Biochemist: The target is a CSD domain-containing protein from Mycobacterium.

Target sequence: MPLRYGTIRWFDGEHGYGFVQPADDGLDLFVDVSELVDPPAAGLEPGQPVSYHLDGTRHWPTAVSVHAL

Starting antibody Fv, numbered sequentially along each chain: VH: QVQLQESGPGLVKPSETLSLTCTVSGYSEWDIDLDGWIRQPPGKGLEWIGSIFSTGSRNYNPSLKTRVTISVDTSKNQFSLKLSSVTAADTAVYYCARLDLSSLFKRIKDKDAREIWGQGTMVTVSS VL: QSALTQPPSASGSPGQSVTISCTGTSSDVGEYNSVSWYQQHPGKAPKLMIYENSKRPSGVPDRFSGSKSGNTASLTVSGLQAEDEADYYCSSFDEDRAYVFGGGTKLTVL

This is the structural model for those sequences.
């Protein structure tokens, strides 16, 4: 899967999901809490830089293996 | 269940803006919705115009991006399409659709995929 | 031209099986892509028949099956019935072109 970069649009720690805004201004991507790798203890704030892999195998594309940078 | 209905003018003059509204009725308890517009010129295939997540994120067909705006009015359970500077090439049946993307949650297993489409509305661009 | 290539027509007799192809590239019908299939009867909106290459939504008969190999997705309709006569479209997400459809296949039941 291709490695990509972006920022957290927002992340809802209570419901365990959020969205990544790609650096290339593409489609915002759904991210499930299980795909966060070593997330900050305080959670993810809007604007947090991340790396991720684009997963195109789902019904709609998602971000997986998300690392806070 | 959930129903979608397109509304708007069926005739638009060249160079003007095509404006359509999709009204969503019935109860939807879906966690993540993707609302979109698709068109089909007479006797031709389907073309995706653009989509908007329930969270406000938009994505547009690159070939139409400079002319398209999709917006949501949650108070009326509606989402809309504006396509500017139309020509005869924009004559088509326009569909609105809602996709249930709750299966993207990893904690939800065996979630059924559901898509609801409107009946479509014909828009003719003619002088 | 449409982004995904489908044969313009296909046919079969009641009870037979027909396979409709959808050919693209590694960027839209590849290892990391998800292909959907839609059925459209005349004058009606499309209906989702297959998603994620091979999954069926509830209410879609199991005689509709999907597969993908290389850069070609396939929809197989077994046990053909008269109501299967319709247009069929494949679709996929392409990172550069966003969501794309095939040109469509008119299935005739003889």
């Amino acid at each position: 899967m291709p490695l990509r970069y972006g920022t957290i649009r927002w992340f809802d720690g209570e419901h365990g999901y959020g969205f990544v805004q790609p650096a290339d201004d593409g489609l915002d991507l759904f991210v499930d809490v299980s795909e966060l790798v070593d997330p900050p203890a305080a959670g993810l704030e809007p604007g947090q830089p991340v790396s991720y892999h684009l997963d195109g195998t789902r019904h709609w594309p998602t971000a997986v293996s998300v690392h806070a940078l | 269940q959930v129903q979608l209905q397109e509304s708007g003018p069926g005739l638009v003059k060249p160079s003007e803006t095509l404006s359509l509204t999709c009204t969503v009725s019935g109860y939807s308890e879906w966690d993540i919705d993707l609302d979109g517009w698709i068109r089909q010129p007479p006797g031709k295939g389907l073309e995706w115009i653009g989509s908007i997540f329930s969270t406000g994120s938009r994505n547009y067909n690159p070939s139409l991006k400079t002319r398209v705006t999709i917006s949501v009015d949650t108070s009326k359970n509606q989402f809309s399409l504006k396509l500017s500077s139309v020509t005869a090439a924009d004559t088509a049946v326009y569909y609105c659709a809602r996709l249930d993307l709750s299966s993207l949650f990893k904690r939800i297993k065996d979630k059924d995929a559901r898509e609801i489409w409107g009946q479509g509305t014909m828009v003719t661009v003619s002088s | 031209q449409s982004a995904l290539t489908q044969p313009p027509s296909a046919s079969g007799s009641p009870g037979q099986s027909v396979t409709i192809s959808c050919t693209g590239t590694s960027s839209d019908v590849g290892e990391y892509n998800s292909v959907s299939w839609y059925q459209q009867h005349p004058g009606k909106a499309p209906k989702l028949m297959i998603y994620e290459n091979s999954k069926r939504p509830s209410g879609v008969p199991d005689r509709f099956s999907g597969s993908k190999s290389g850069n070609t997705a396939s929809l197989t309709v077994s046990g053909l019935q008269a109501e299967d006569e319709a247009d069929y479209y494949c679709s996929s997400f392409d990172e550069d072109r966003a969501y794309v459809f095939g040109g469509g296949t008119k299935l005739t039941v003889l």

Structural biologist: All the structures and binding changes here are computed predictions rather than measurements.

Biochemist: Give me a call on heavy-chain N59L + heavy-chain L104F + light-chain S34T: keep, cut, or indifferent?

Structural biologist: Cut; predicted binding worsens. Heavy-chain L104 nestles against target F30, R58 and T62, whereas phenylalanine meets only H59, and its loop neighbours lose backbone hydrogen bonds to target R58 and D32. Light-chain T34 loses the backbone bond to target G56. Heavy-chain L59 still touches target L27.

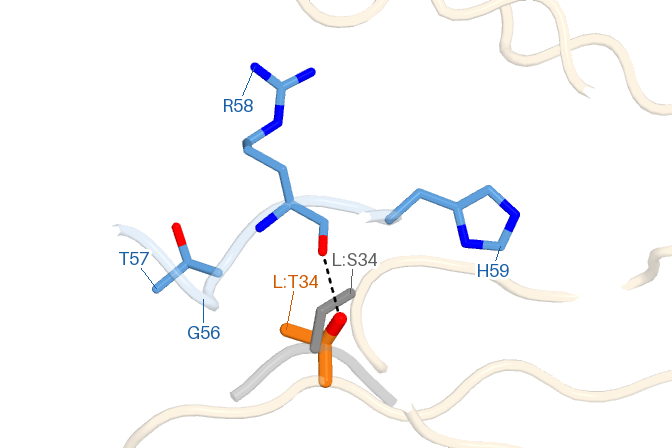
Light-chain S34T beside target G56, T57 and R58, with the old side chain gray, the new one orange and target residues blue. Each close-up shows one of several predicted models, with close polar atoms joined by dashes; only those that persist from model to model count as bonds in the text.

Biochemist: Explain briefly how heavy-chain N59F + heavy-chain L101M + light-chain E52Q changes binding.

Structural biologist: It erodes predicted binding. Neutral light-chain Q52 gives up glutamate's salt bridge to target R58 and hydrogen bond to the H59 backbone. That may outweigh heavy-chain F59's added contacts with target F19, D28 and W60. Heavy-chain M101 keeps leucine's partners.

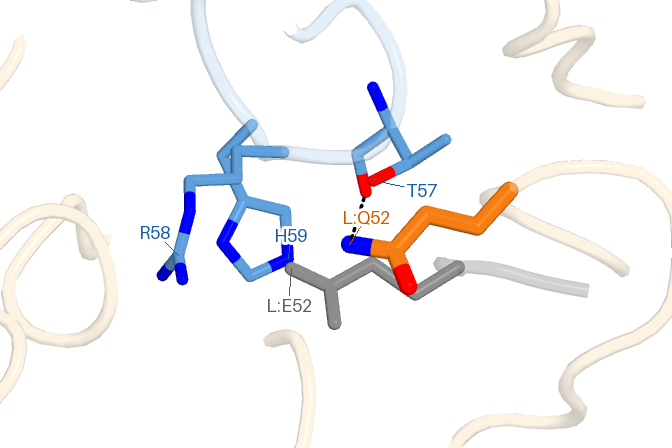
Light-chain E52Q beside target T57, R58 and H59.

Biochemist: Is it true that heavy-chain D31S + light-chain N33D + light-chain Y99F would leave binding unaffected?

Structural biologist: No, predicted binding rises, and this mutant becomes the parent sequence. Light-chain D33 takes over the backbone bond to target G56 from light-chain S34. Heavy-chain W30 gains contact with target H15 and Y17, and heavy-chain T55 hydrogen-bonds to target W10. Light-chain F99 leaves target W60, and heavy-chain S31 has no lasting contact. No single substitution can take the credit.

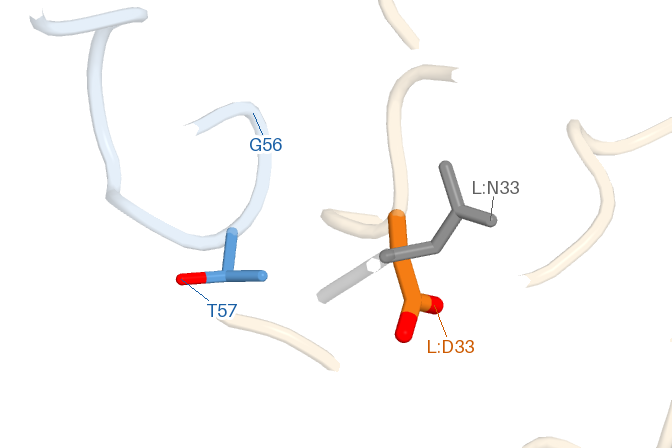
Light-chain N33D beside target G56 and T57.

Biochemist: Keep, cut, or indifferent on heavy-chain L99V + light-chain A98M?

Structural biologist: Indifferent; modelled binding is flat, so the parent sequence stays. The shorter heavy-chain V99 only grazes target H59, and light-chain M98 loosens contact with target L27. A new backbone bond from light-chain E31 to target G56 may compensate.

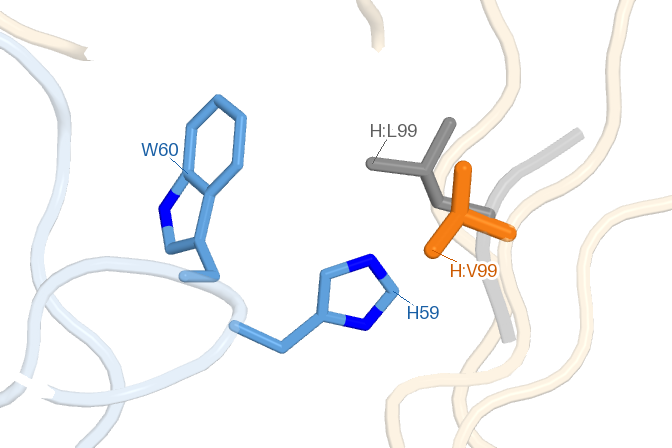
Heavy-chain L99V beside target H59 and W60.

Biochemist: How does heavy-chain T55S + light-chain A98G change binding?

Structural biologist: It boosts predicted binding, and both substitutions carry forward. Each removes a methyl group. Heavy-chain S55 keeps the hydrogen bond and packing with target W10, while light-chain G98 eases off target L27. These contacts don't explain the gain.

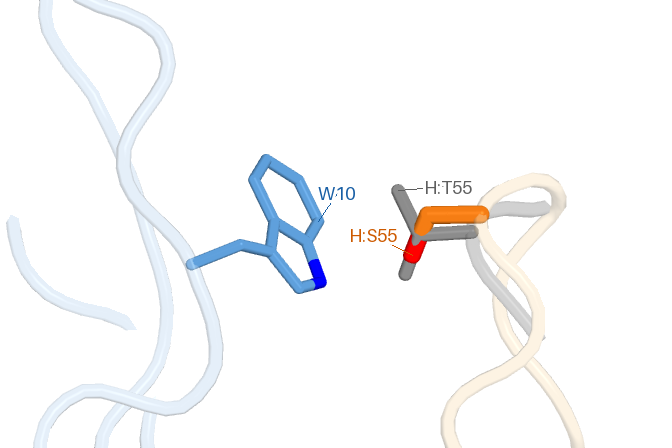
Heavy-chain T55S beside target W10.

Biochemist: Would heavy-chain W30Q + heavy-chain L104W + light-chain Y32H leave binding unaffected?

Structural biologist: No, predicted binding drops sharply. Heavy-chain Q30 loses tryptophan's packing against target H15 and Y17, and light-chain H32 loses tyrosine's against target L54 and P61. Bulky heavy-chain W104 trades target F30 and T62 for H59 and W60, and its loop's backbone bonds to target R58 and D32 disappear.

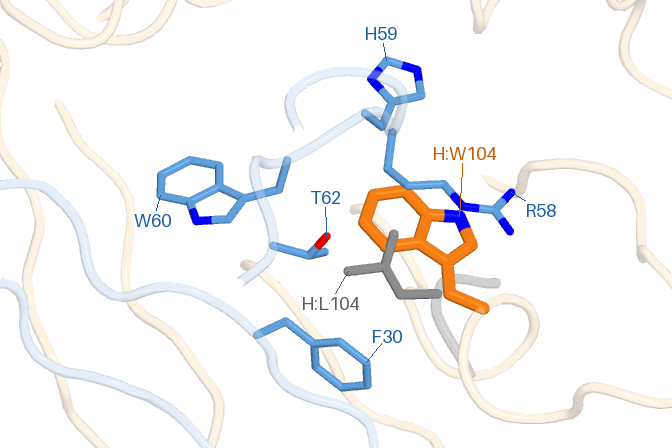
Heavy-chain L104W among target F30, R58, H59, W60 and T62.

Biochemist: What's your call on heavy-chain S57D + F105V + R107Q?

Structural biologist: Indifferent; computed binding is about level, and the parent sequence stands. Heavy-chain D57 gains a salt bridge to target R9 and a hydrogen bond to W10, perhaps offset by repulsion from target D28. Heavy-chain V105 still reaches target Y17 and F30 without a ring, and heavy-chain Q107 bonds to the target's H15 backbone.

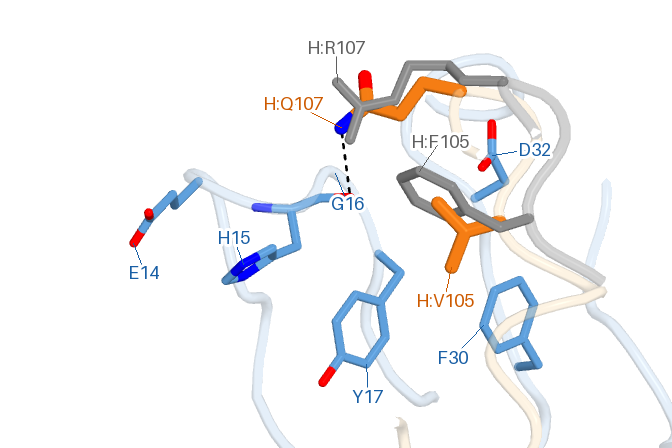
Heavy-chain F105V + R107Q beside target H15, Y17 and F30.

Biochemist: What does heavy-chain L34N + heavy-chain N59P + light-chain G30Q do to binding?

Structural biologist: It severely erodes predicted binding. In the parent sequence, heavy-chain N59 hydrogen-bonds to the side chain and backbone of target D28; proline has no donor and loses those bonds. Heavy-chain N34 puts a polar amide against target W60, probably a poorer partner than leucine. Light-chain Q30 makes no stable contact.

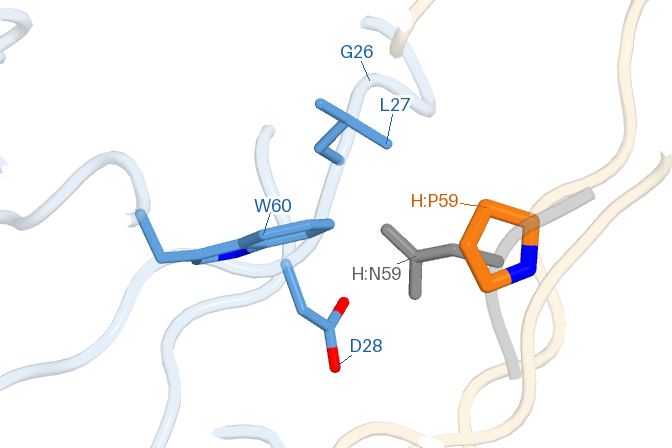
Heavy-chain N59P beside target L27 and D28.

Biochemist: Is binding unaffected by heavy-chain S103A + light-chain F93R?

Structural biologist: No, it is predicted to fall steeply. Light-chain F93 lies among target L27, H59, W60 and P61. Arginine bonds to that histidine's backbone but loses target W60, and its charge probably suits this largely nonpolar patch poorly. Heavy-chain A103 retains the backbone bond to target R58.

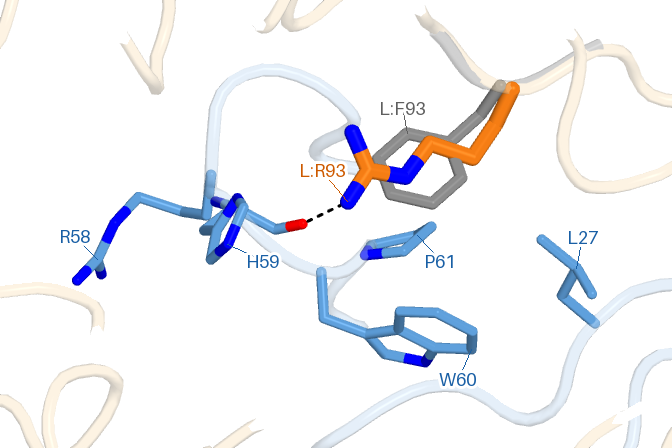
Light-chain F93R among target L27, H59, W60 and P61.

Biochemist: Give me a call on heavy-chain I32L + light-chain G30N + light-chain E52R.

Structural biologist: Cut; expected binding worsens. Light-chain R52 replaces the salt bridge to target R58 with neighbouring positive charges, a likely penalty. Heavy-chain L32 keeps target Y17 and F30, and light-chain N30 has no regular partner.

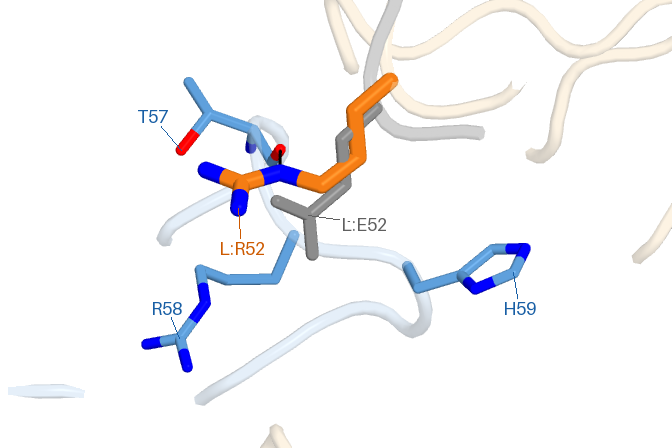
Light-chain E52R beside target T57, R58 and H59.

Biochemist: Explain how heavy-chain L104I + light-chain Y51F + light-chain G98Y changes binding.

Structural biologist: It greatly weakens modelled binding. Heavy-chain I104, branched nearer the backbone, swaps target T62 for H59, and heavy-chain S103 loses its bond to target R58. Light-chain F51 still touches target H59, while light-chain Y98 adds contacts with target D25, G26 and L27. The contacts don't fully explain so large a drop.

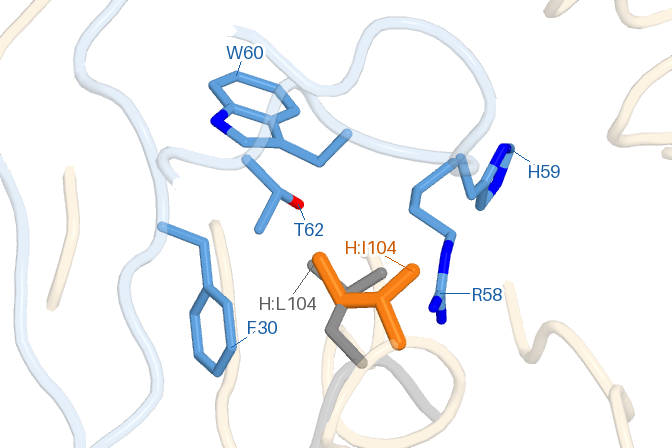
Heavy-chain L104I among target F30, R58, H59 and T62.

Biochemist: Is it true that heavy-chain L99E + F105L + D112E would leave binding unaffected?

Structural biologist: No, predicted binding rises, making this mutant the parent sequence. Heavy-chain E99 hydrogen-bonds to target H59, which leucine only brushes. That histidine also gains a bond from heavy-chain S103 and contact with heavy-chain L104, while releasing heavy-chain E115. This rearrangement may help, though the substitutions aren't separated. Heavy-chain L105 keeps target Y17 and F30, and heavy-chain E112 makes no lasting contact.

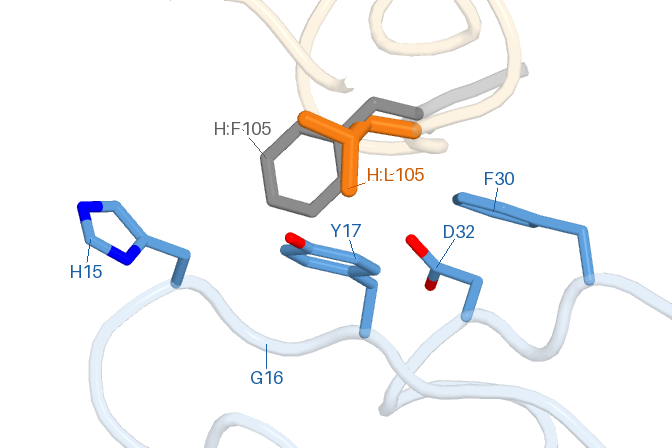
Heavy-chain F105L beside target Y17 and F30.

Biochemist: Keep, cut, or indifferent on heavy-chain G56A + S57H?

Structural biologist: Cut; predicted binding is much worse. Heavy-chain H57 gains a hydrogen bond to target R9, but target D28 loses its side-chain bonds from heavy-chain positions 57 and 59. Heavy-chain A56 has no consistent target partner, though replacing glycine could strain the loop.

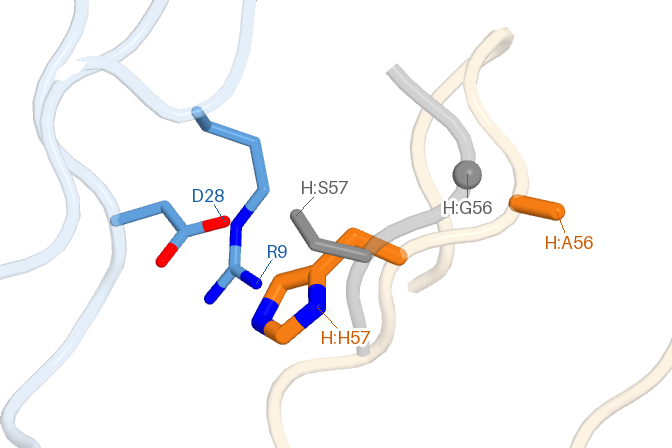
Heavy-chain G56A + S57H beside target R9 and D28.

Biochemist: How does heavy-chain F53Y + S54F change binding?

Structural biologist: It sharply erodes computed binding. With its added hydroxyl, heavy-chain Y53 keeps target F19 and D28 but loses W60, and the large heavy-chain F54 finds no target partner. Heavy-chain S57 and N59 lose their bonds to the target's D28 side chain, suggesting that extra bulk displaces the loop.

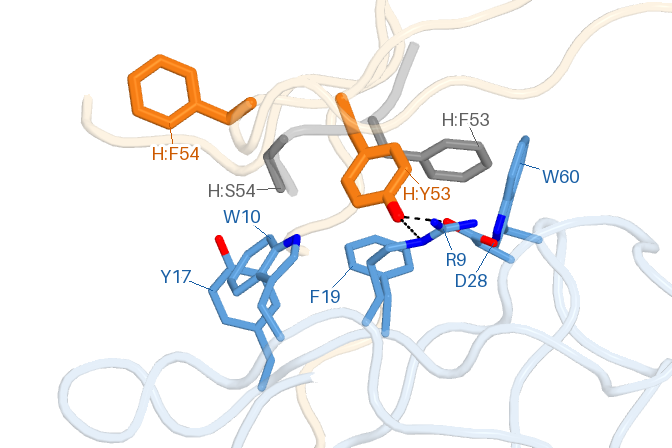
Heavy-chain F53Y + S54F near target W10, F19, D28 and W60.

Biochemist: Would heavy-chain F53K + S54W + N59K leave binding as is?

Structural biologist: No, predicted binding plunges. Heavy-chain K53 retains only target F19, and heavy-chain W54 makes no stable contact. Heavy-chain K59 keeps target L27 but loses the hydrogen bonds to D28. Neither lysine pairs with that aspartate, despite the opposite charge.

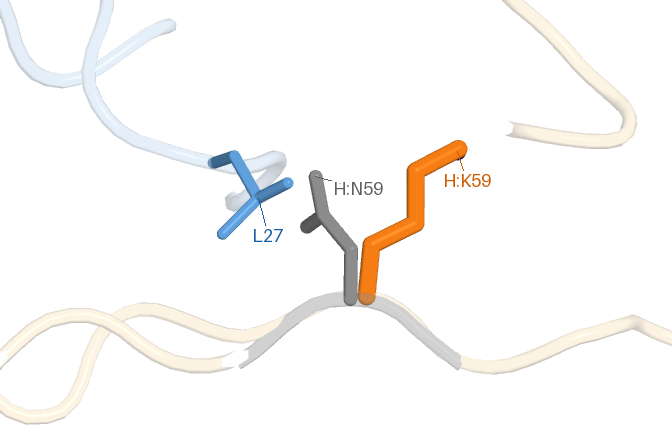
Heavy-chain N59K beside target L27, with the old binder laid onto the new pose.

Biochemist: What's your call on heavy-chain L104T + heavy-chain L105F + light-chain F99Y?

Structural biologist: Cut; modelled binding worsens greatly. The smaller, polar heavy-chain T104 keeps target F30 but loses R58, H59 and T62, and heavy-chain S103 loses its bond to target H59. Heavy-chain F105 adds contacts with target G16 and D32, apparently too little to compensate. Light-chain Y99 has no lasting contact.

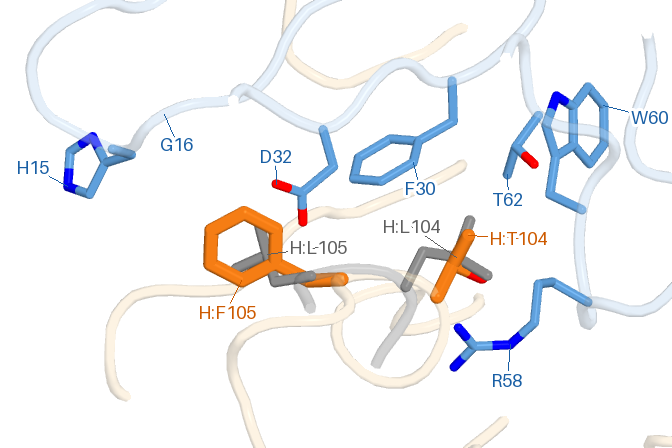
Heavy-chain L104T + L105F near target F30, D32, R58 and T62.

Biochemist: Which design comes out best overall?

Structural biologist: The one carrying heavy-chain D31S + T55S + L99E + F105L + D112E and light-chain N33D + A98G + Y99F. It is predicted to bind far better than the start, with a confidently modelled interface.

Its sequence: VH: QVQLQESGPGLVKPSETLSLTCTVSGYSEWSIDLDGWIRQPPGKGLEWIGSIFSSGSRNYNPSLKTRVTISVDTSKNQFSLKLSSVTAADTAVYYCAREDLSSLLKRIKDKEAREIWGQGTMVTVSS VL: QSALTQPPSASGSPGQSVTISCTGTSSDVGEYDSVSWYQQHPGKAPKLMIYENSKRPSGVPDRFSGSKSGNTASLTVSGLQAEDEADYYCSSFDEDRGFVFGGGTKLTVL

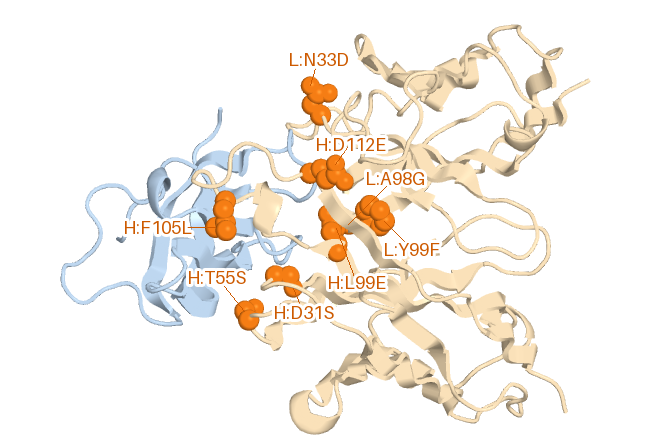
The whole final complex, with the target pale blue, the binder pale orange and side chains that differ from the start as orange spheres.

Biochemist: What does this target want from a binder?

Structural biologist: The predictions favor nonpolar side chains over its exposed rings: heavy-chain W30, I32 and L105 around target Y17, and heavy-chain L34, F53 and L101 with light-chain F93 around target W60. They favor leucine at heavy-chain 104, spanning target F30, R58 and T62. Every replacement there loses target T62 and appears in a poorer mutant, though always alongside other substitutions.

They also favor well-placed polar partners: heavy-chain S57 and N59 for target D28, heavy-chain E99 and S103 for target H59, and opposite charges pairing light-chain E52 with target R58 and heavy-chain K106 with target E35.

With the same caution about grouped substitutions, they argue against extra bulk at heavy-chain 53, 54, 56 and 57, positive charge at light-chain 52 or 93, and losing the hydrogen bonds to target D28.